# Designing a nanobody against ribonuclease P protein component 4

The target is ribonuclease P protein component 4 from Candidatus Helarchaeota archaeon.

Target sequence: MANRIIKRKKFIKKIASEQIIVLFEQAKQIFKEDPGKSQRYTDMARAISKKCKARIPGQYKIQICRHCKSYLMPGKNCRIRIRSNKKRHMTITCFNCKKSTRYYY

Starting nanobody, numbered sequentially: QVQLQESGGGLVQPGGSLRLSCAASGDIDRPFTMGWYRQAPGHQRELVAVKTSGGSTAYTESVKGRFTISRDNARKMVYLQMNSLKPEDTAVYYCNASVLVRDGGYLGWYDYWGQGTQVTVSS

Predicted structure:
């Protein structure tokens, strides 16, 4: 019984992870034409991630403002700055909420 | 800055196979996502397959089990192995790369597209 539950949860996470990737690619595709629809796809991906405990890949995490959850397109509604003073990181500033998030890589 | 060159398209009978190749050149930085899209006449461009820099893949439902995306990071290549081809797979296939590119003191997230390669599945 416990093994079946673990295998089912792994399967659900696998499907959810694939859907998250598809939704972010769709959000990217529609952003210029319909930013509202792009945000809806992003919100759906976040909801699936939370419900199924499926991780959002790192390259897509930087496309969501950690503060206001807006879908971010660099050069349009956010900017990304590289800093390498002490430890290499990037700083993403969201133009919607004006807050910044730091990512080490 | 980034250029993409597709190859491997052609005419094939239903049930046949093709392997598409995409060579990337220019400045490529992390994170880096490569993928394949297709557009048939009268239809919008649709995602076929994508592979993330972390190795995760996703496919549109109609190609699962038949198509396989792979990458050769050393040669900056991405491939699409297309098996069990159907007439509905007929389209122009485009290579896509989403990359971070340095633009002055900042990074821009850019999409780059190849010119497209025609795949025709017909008796």
């Amino acid at each position: 019984m416990a093994n079946r539950i673990i295998k089912r949860k792994k399967f659900i996470k696998k499907i959810a992870s694939e859907q998250i990737i598809v939704l972010f690619e769709q959000a990217k595709q529609i952003f210029k034409e319909d930013p509202g629809k792009s945000q809806r796809y992003t919100d759906m991906a976040r909801a699936i991630s939370k419900k199924c405990k499926a991780r959002i890949p790192g390259q897509y995490k930087i496309q969501i403002c950690r503060h206001c959850k807006s879908y971010l397109m660099p050069g349009k509604n956010c900017r990304i700055r590289i800093r390498s003073n002490k430890k290499r990181h990037m700083t993403i500033t969201c133009f919607n909420c004006k807050k910044s998030t730091r990512y080490y890589y | 800055q980034v250029q993409l060159q597709e190859s491997g398209g052609g005419l094939v009978q239903p049930g046949g196979s093709l392997r598409l190749s995409c060579a990337a050149s220019g400045d490529i930085d992390r994170p880096f996502t490569m993928g394949w899209y297709r557009q048939a006449p009268g239809h919008q461009r649709e995602l076929v397959a994508v592979k993330t820099s972390g190795g995760s893949t996703a496919y549109t439902e109609s190609v699962k089990g038949r198509f396989t995306i792979s990458r050769d990071n050393a040669r900056k290549m991405v491939y699409l192995q297309m098996n069990s081809l159907k007439p509905e797979d007929t389209a122009v296939y485009y290579c896509n790369a989403s990359v971070l590119v340095r633009d002055g003191g900042y990074l821009g997230w850019y999409d780059y597209w190849g010119q497209g390669t025609q795949v025709t599945v017909s008796s």

All structures and binding effects described here are predicted by computer, not measured in a laboratory.

## CDR3 and the target's K28

The first trial makes the mutation D111S in the nanobody's CDR3, and the predicted effect is negative. D111 rests against the target's K28 and forms a salt bridge with it, whereas the shorter, uncharged serine hardly reaches the lysine. The nanobody gains contacts elsewhere, but its L107 loses a backbone hydrogen bond to target I80. The starting design remains the incumbent, the best design so far.

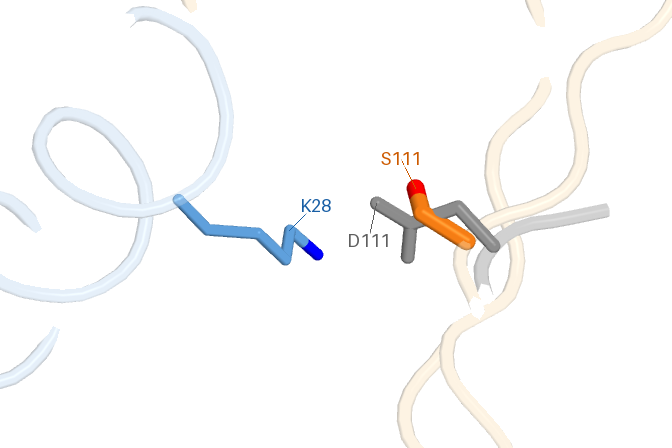
D111S beside target K28, with the old side chain in gray, the new one in orange and target residues in blue. Each close-up shows one of several predicted models, with close polar atoms joined by dashes; the text goes by what most predictions agree on, which may be fewer bonds.

S98Q, also in CDR3, is predicted to be advantageous. Serine hydrogen-bonds to target K28, while the longer glutamine bonds to target Q63 instead. The nanobody also gains a hydrogen bond from S53 to target Q59, and contacts from T33 to target Y60 and from W109 to target L72. A closer fit around the target's Q59–Q63 helix may explain the gain. S98Q is carried forward in the new incumbent.

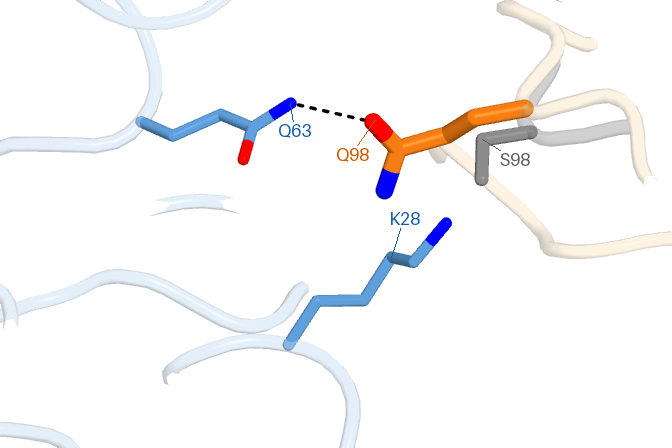
S98Q with target residues K28 and Q63.

## CDR2 at the edge of the interface

With Y59V in CDR2, the nanobody is predicted to bind better. The tyrosine only grazes target V22, and the valine makes no lasting contact with the target, so the contacts do not explain the improvement. Y59V joins S98Q in the incumbent.

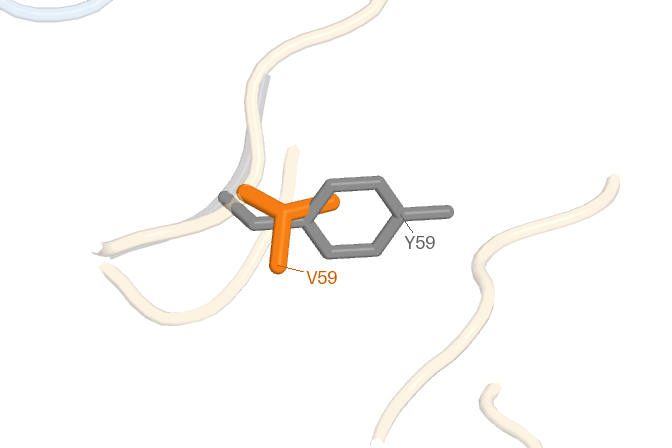
Y59V, with no target residue near enough to be shown.

## CDR3 across the target's helices, loops and strands

G108Y in CDR3 leaves predicted binding about the same. Glycine only brushes target P74 and I80, while the tyrosine lies against target P74 and G75. Other contacts are traded: the nanobody's Q98 gains a hydrogen bond to target E25, for instance, while its N96 loses one to target K28. There appears to be room for an aromatic ring, but no net benefit, and the incumbent keeps its glycine.

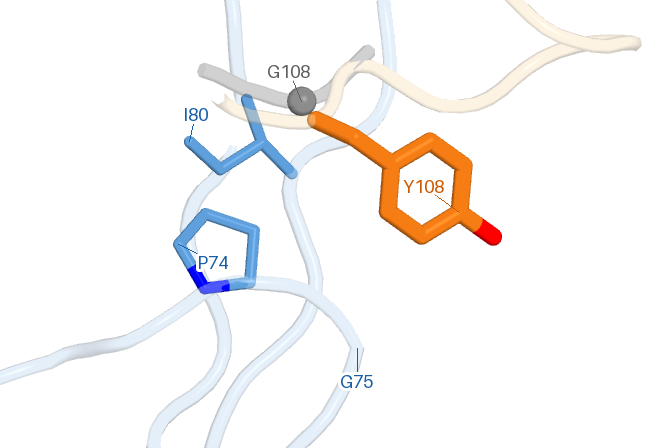
G108Y with target residues P74, G75 and I80.

The next trial, D111N, is predicted to be tolerated, with no clear gain or loss. Asparagine gives up the salt bridge to target K28 but, being about the size of aspartate, still rests against the lysine. Set beside the serine result, this suggests that reaching K28 matters more than carrying a negative charge. The incumbent retains D111.

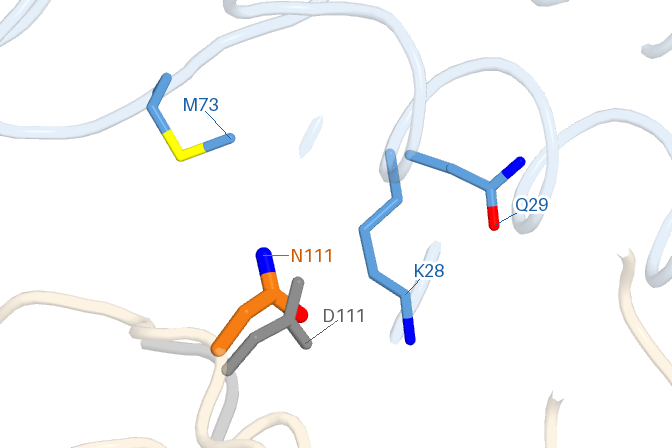
D111N with target residues K28, Q29 and M73.

For G108D, the predicted effect is strongly negative. Aspartate makes only glancing contact with target P74 and G75, and the neighboring nanobody residues suffer: L107 loses target M90, and W109 loses target I62. Since tyrosine is tolerated here, size alone is an unlikely cause. A charge may be costly beside this largely nonpolar surface, where it could shed water without finding a partner.

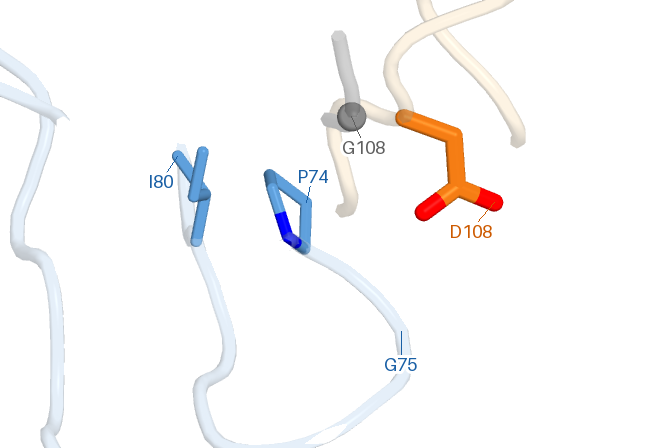
G108D with target residues P74, G75 and I80.

Y106F in CDR3 makes little difference to predicted binding. The tyrosine lies against target R79 and R81, whereas phenylalanine, which lacks only the hydroxyl group, holds no consistent contact with the target. The contact with these arginines therefore seems to contribute little. Y106 stays in the incumbent.

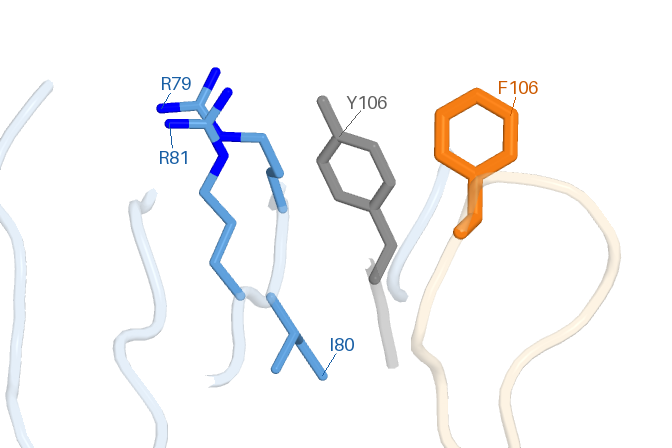
Y106F with target residues R79, I80 and R81.

W109I, further along CDR3, is predicted to be highly damaging. The tryptophan spans target I62, Q63, L72, P74, I80 and I92, a mostly hydrophobic patch where helix, loop and strands meet. Isoleucine keeps I62, P74 and I80 but misses the rest, and the nanobody's F32, T33 and T52 lose contacts with the target's Q59–Q63 helix. Being hydrophobic is apparently not enough: the patch seems to need the breadth of the tryptophan ring.

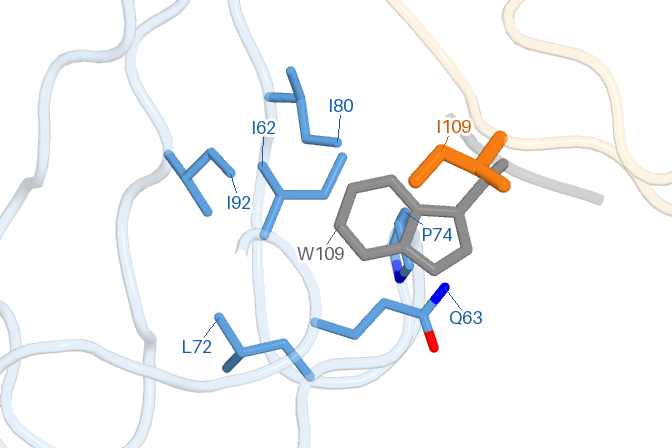
W109I with target residues I62, Q63, L72, P74, I80 and I92.

## CDR2 beside the target's Y60

The predicted effect of T52I in CDR2 is neutral. Threonine touches target Y60, and isoleucine, similarly branched but larger and nonpolar, extends that contact to target I21, P57 and Q59. Away from the mutation, the nanobody gains backbone hydrogen bonds while its W113 loses touch with target Q29. Broader contact does not add up to a better design here, and the incumbent keeps T52.

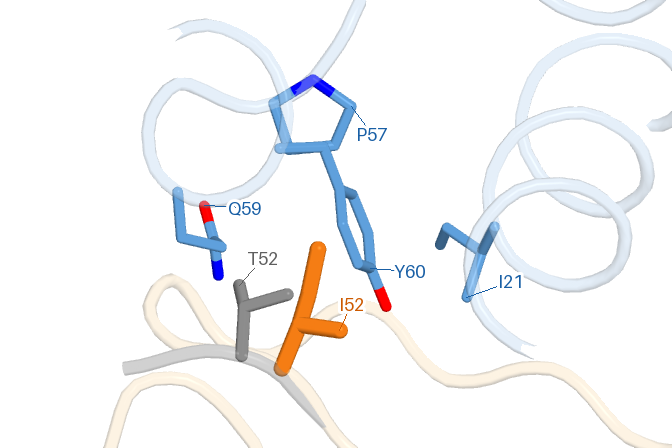
T52I with target residues I21, P57, Q59 and Y60.

## CDR3 along the strands and the helical face

The CDR3 mutation L107P has a positive predicted effect. Leucine touches target I80, I82 and M90 and makes a backbone hydrogen bond with I80. Proline keeps the nonpolar contact with I80 and I82, but M90 and the hydrogen bond are lost. Nearby, the nanobody's R102 settles against target Y105, while its Y106 leaves target R79 and R81. Proline restricts the backbone, so it may hold the loop in a shape that suits these strands. The incumbent now carries S98Q, Y59V and L107P.

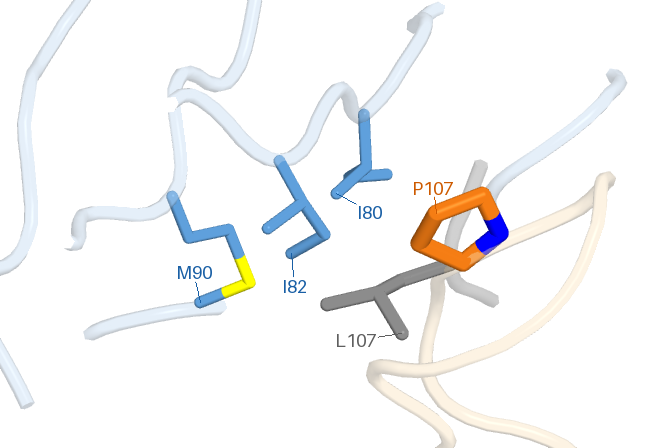
L107P with target residues I80, I82 and M90.

With N96W, at the base of CDR3, the design is predicted to bind much worse. Asparagine hydrogen-bonds to target K28, whereas tryptophan loses that bond and leans on target E25. The nanobody's V50 loses its own contact with E25, and its F32 comes away from target Q59 and I62. The bulky ring probably crowds a charged part of the helix that is better served by a small polar residue.

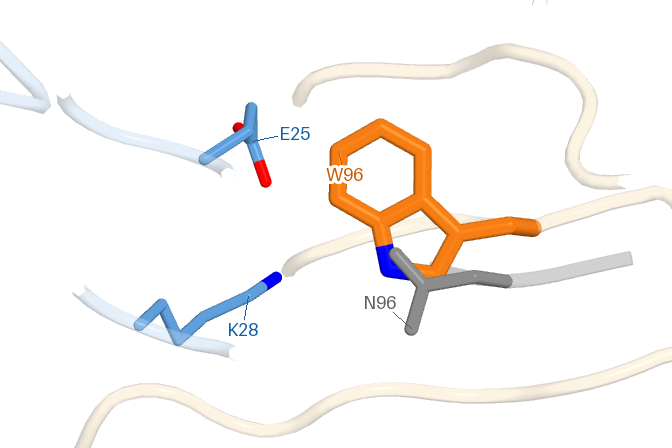
N96W with target residues E25 and K28.

L100V in CDR3 is predicted to be damaging. Leucine reaches target M90, while valine, a carbon shorter, merely skims target I62. The hydrogen bond between nanobody S53 and target Q59 also disappears. Both side chains are hydrophobic, so the likely problem is that valine cannot reach the methionine.

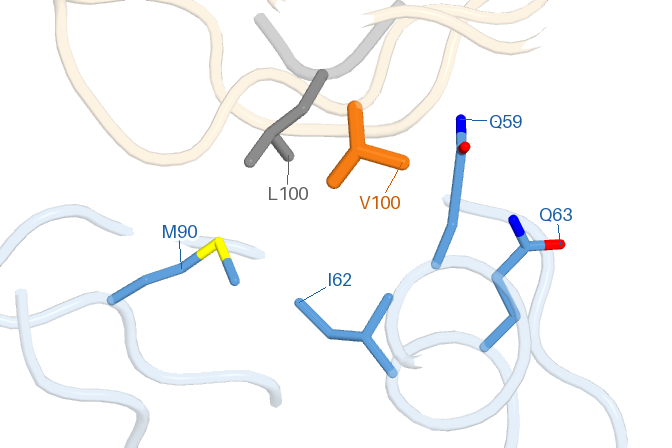
L100V with target residues Q59, I62, Q63 and M90.

## CDR2 beside the target's G58 and Q59

T52Y has a large negative predicted effect. In the current incumbent, the threonine lies only loosely against target I21, Q59 and Y60. Tyrosine contacts target G58 and hydrogen-bonds to its backbone and to target Q59, but the whole nanobody now sits differently on the target. Given that isoleucine is tolerated, the long ring may be more than this space can hold in the original orientation.

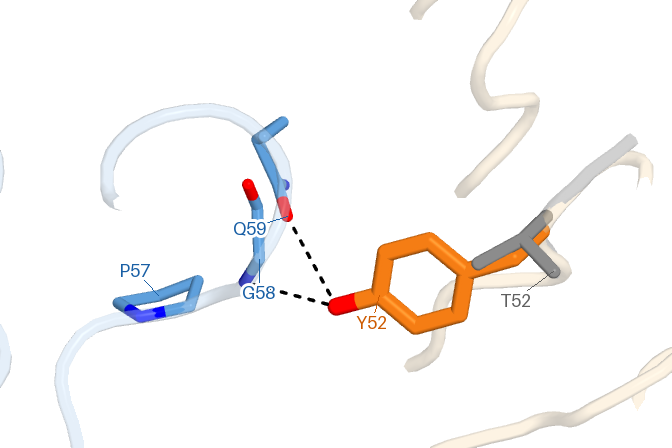
T52Y with target residues P57, G58 and Q59, the previous nanobody superimposed on the new binding orientation.

## CDR3 from K28 to the strands

The trial of D111G gives a nanobody predicted to bind far worse. Glycine has no side chain to meet target K28, so both the salt bridge and the close contact vanish, and the nanobody docks in another arrangement. Asparagine is tolerated, serine is worse and glycine is much worse, a pattern that suggests a side chain against K28 helps to position the nanobody. Glycine's flexibility may add to the damage.

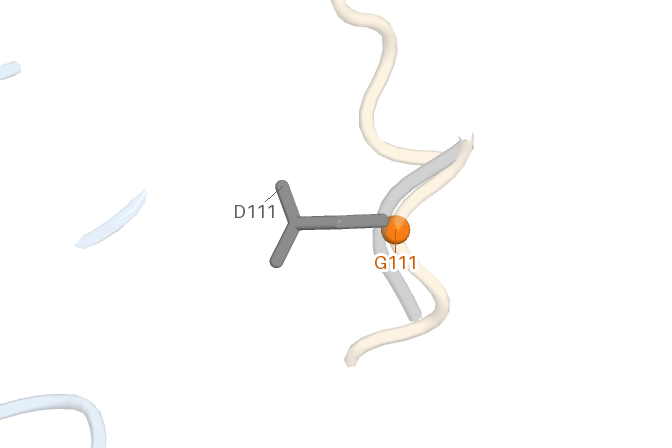
D111G, with the previous nanobody superimposed on the new binding orientation and no target residue near enough to be shown.

For P107S, the predicted effect is negative. Serine still touches target I80 and I82, but the nanobody's R102 leaves target Y105 and ends up near target R88, another positive charge. Serine is more flexible and more polar than proline, so it may both loosen the loop and match the isoleucines less well. Proline's advantage over both leucine and serine fits the idea that loop shape matters here.

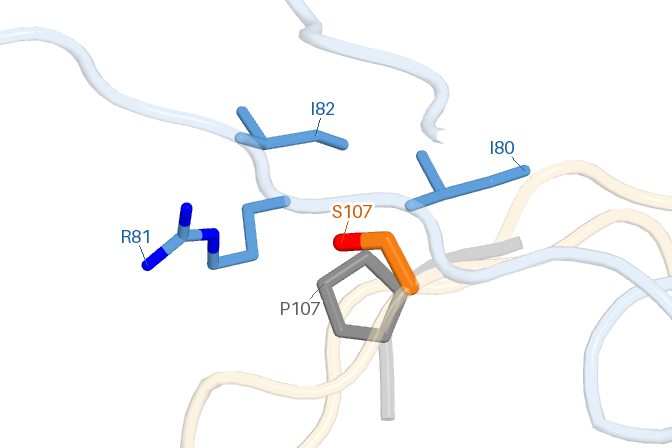
P107S with target residues I80, R81 and I82.

G108R is predicted to be severely damaging. Like aspartate before it, arginine makes little contact with target P74 and G75, and this time the nanobody's R102 loses its contacts with target I82 and Y105. With glycine and tyrosine both acceptable, the likeliest reading is that a charge of either sign fits poorly here and unsettles the surrounding loop.

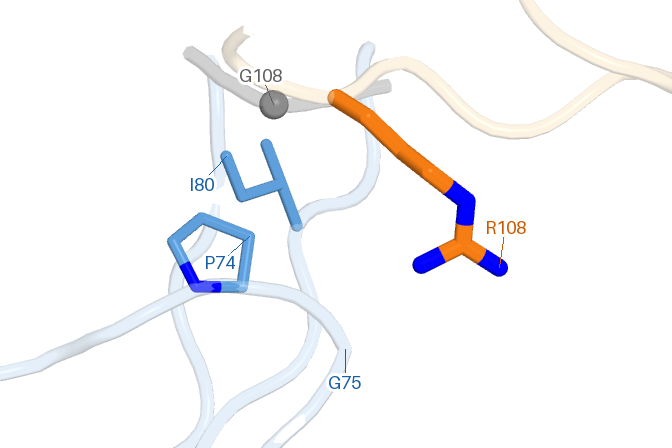
G108R with target residues P74, G75 and I80.

## CDR2 near the target's E18, I21 and V22

V59L in CDR2 is predicted to be tolerated, performing much like the incumbent. Valine at most brushes target V22, leucine has no persistent target contact, and nanobody S53 loses its hydrogen bond to target Q59. Either aliphatic residue seems to serve at this peripheral position, and valine is retained.

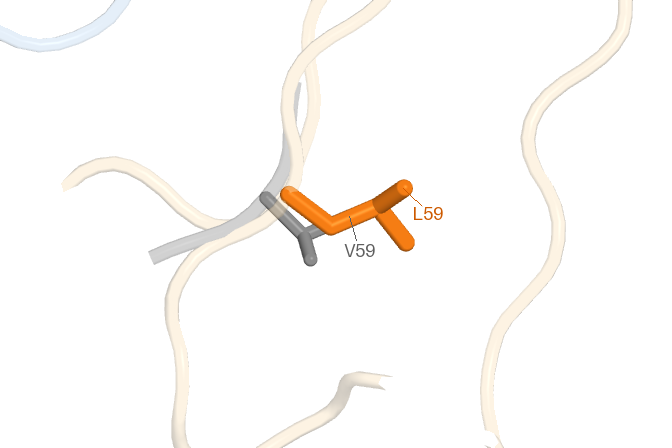
V59L, with no target residue near enough to be shown.

Next door, A58G leaves predicted binding essentially unchanged. Alanine's methyl group rests on target E18 and I21, while glycine has only faint contact with these and with target V22. The methyl contact appears dispensable, though removing it gains nothing, so A58 stays.

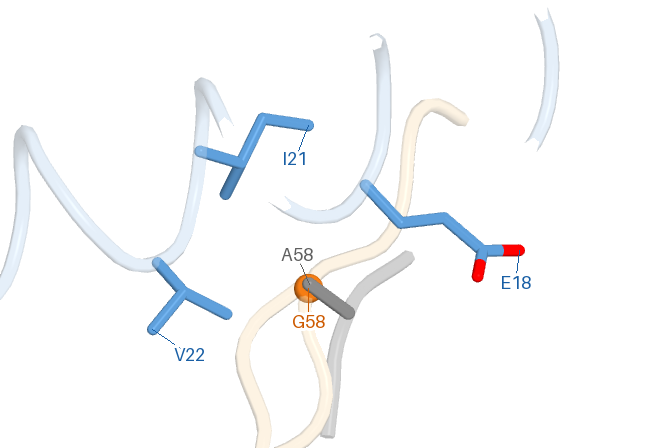
A58G with target residues E18, I21 and V22.

The predicted effect of T57S, also in CDR2, is neutral. Threonine and serine both make only slight contact with target E18 and I21, so the methyl group that distinguishes them probably does little at the interface. The incumbent keeps T57.

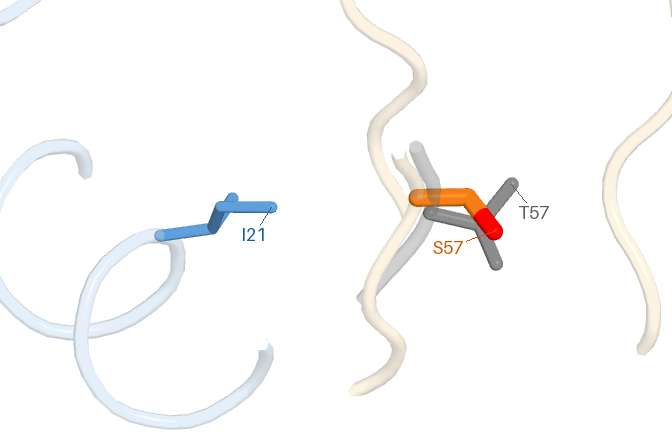
T57S with target residue I21.

## The design and what the target wants

The best design overall carries Y59V, S98Q and L107P. It is predicted to bind far better than the starting nanobody, and its interface is modelled with confidence.

Final sequence: QVQLQESGGGLVQPGGSLRLSCAASGDIDRPFTMGWYRQAPGHQRELVAVKTSGGSTAVTESVKGRFTISRDNARKMVYLQMNSLKPEDTAVYYCNAQVLVRDGGYPGWYDYWGQGTQVTVSS

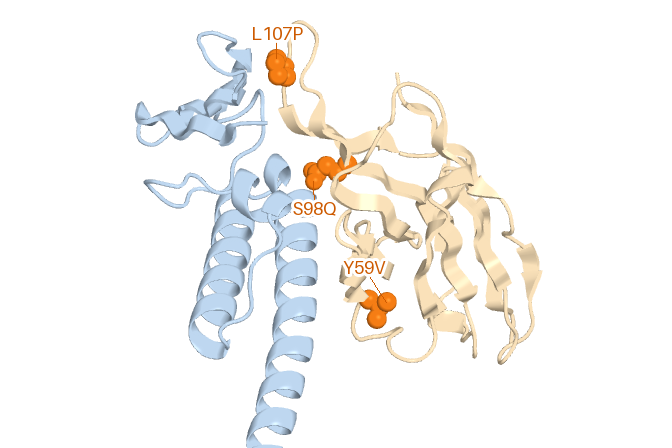
The whole final complex, with the target in pale blue, the nanobody in pale orange and the side chains that differ from the start as orange spheres.

The predictions favor a CDR3 that covers the target's hydrophobic surface. On the nanobody, that means a broad tryptophan at 109 for the patch around target I62, L72, P74, I80 and I92, a leucine at 100 long enough to reach target M90, and a rigid proline at 107 against target I80 and I82.

On the target's helices, they favor polar side chains of the right length: a small asparagine at nanobody position 96 and aspartate or asparagine at 111 for target K28, and glutamine at 98 for target Q63. The final model also pairs nanobody K64 with target E18, nanobody Y37 with target E25 and nanobody D103 with target R88, though no trial mutates these residues.

The nanobody's edges are more forgiving. Positions 57, 58 and 106 accept conservative changes, and 59 does well with valine or leucine, for reasons the contacts do not reveal. The changes to avoid, according to the predictions, are a charge at nanobody position 108, a bulky aromatic ring at 52 or 96, serine at 107, and smaller side chains at 100, 109 or 111.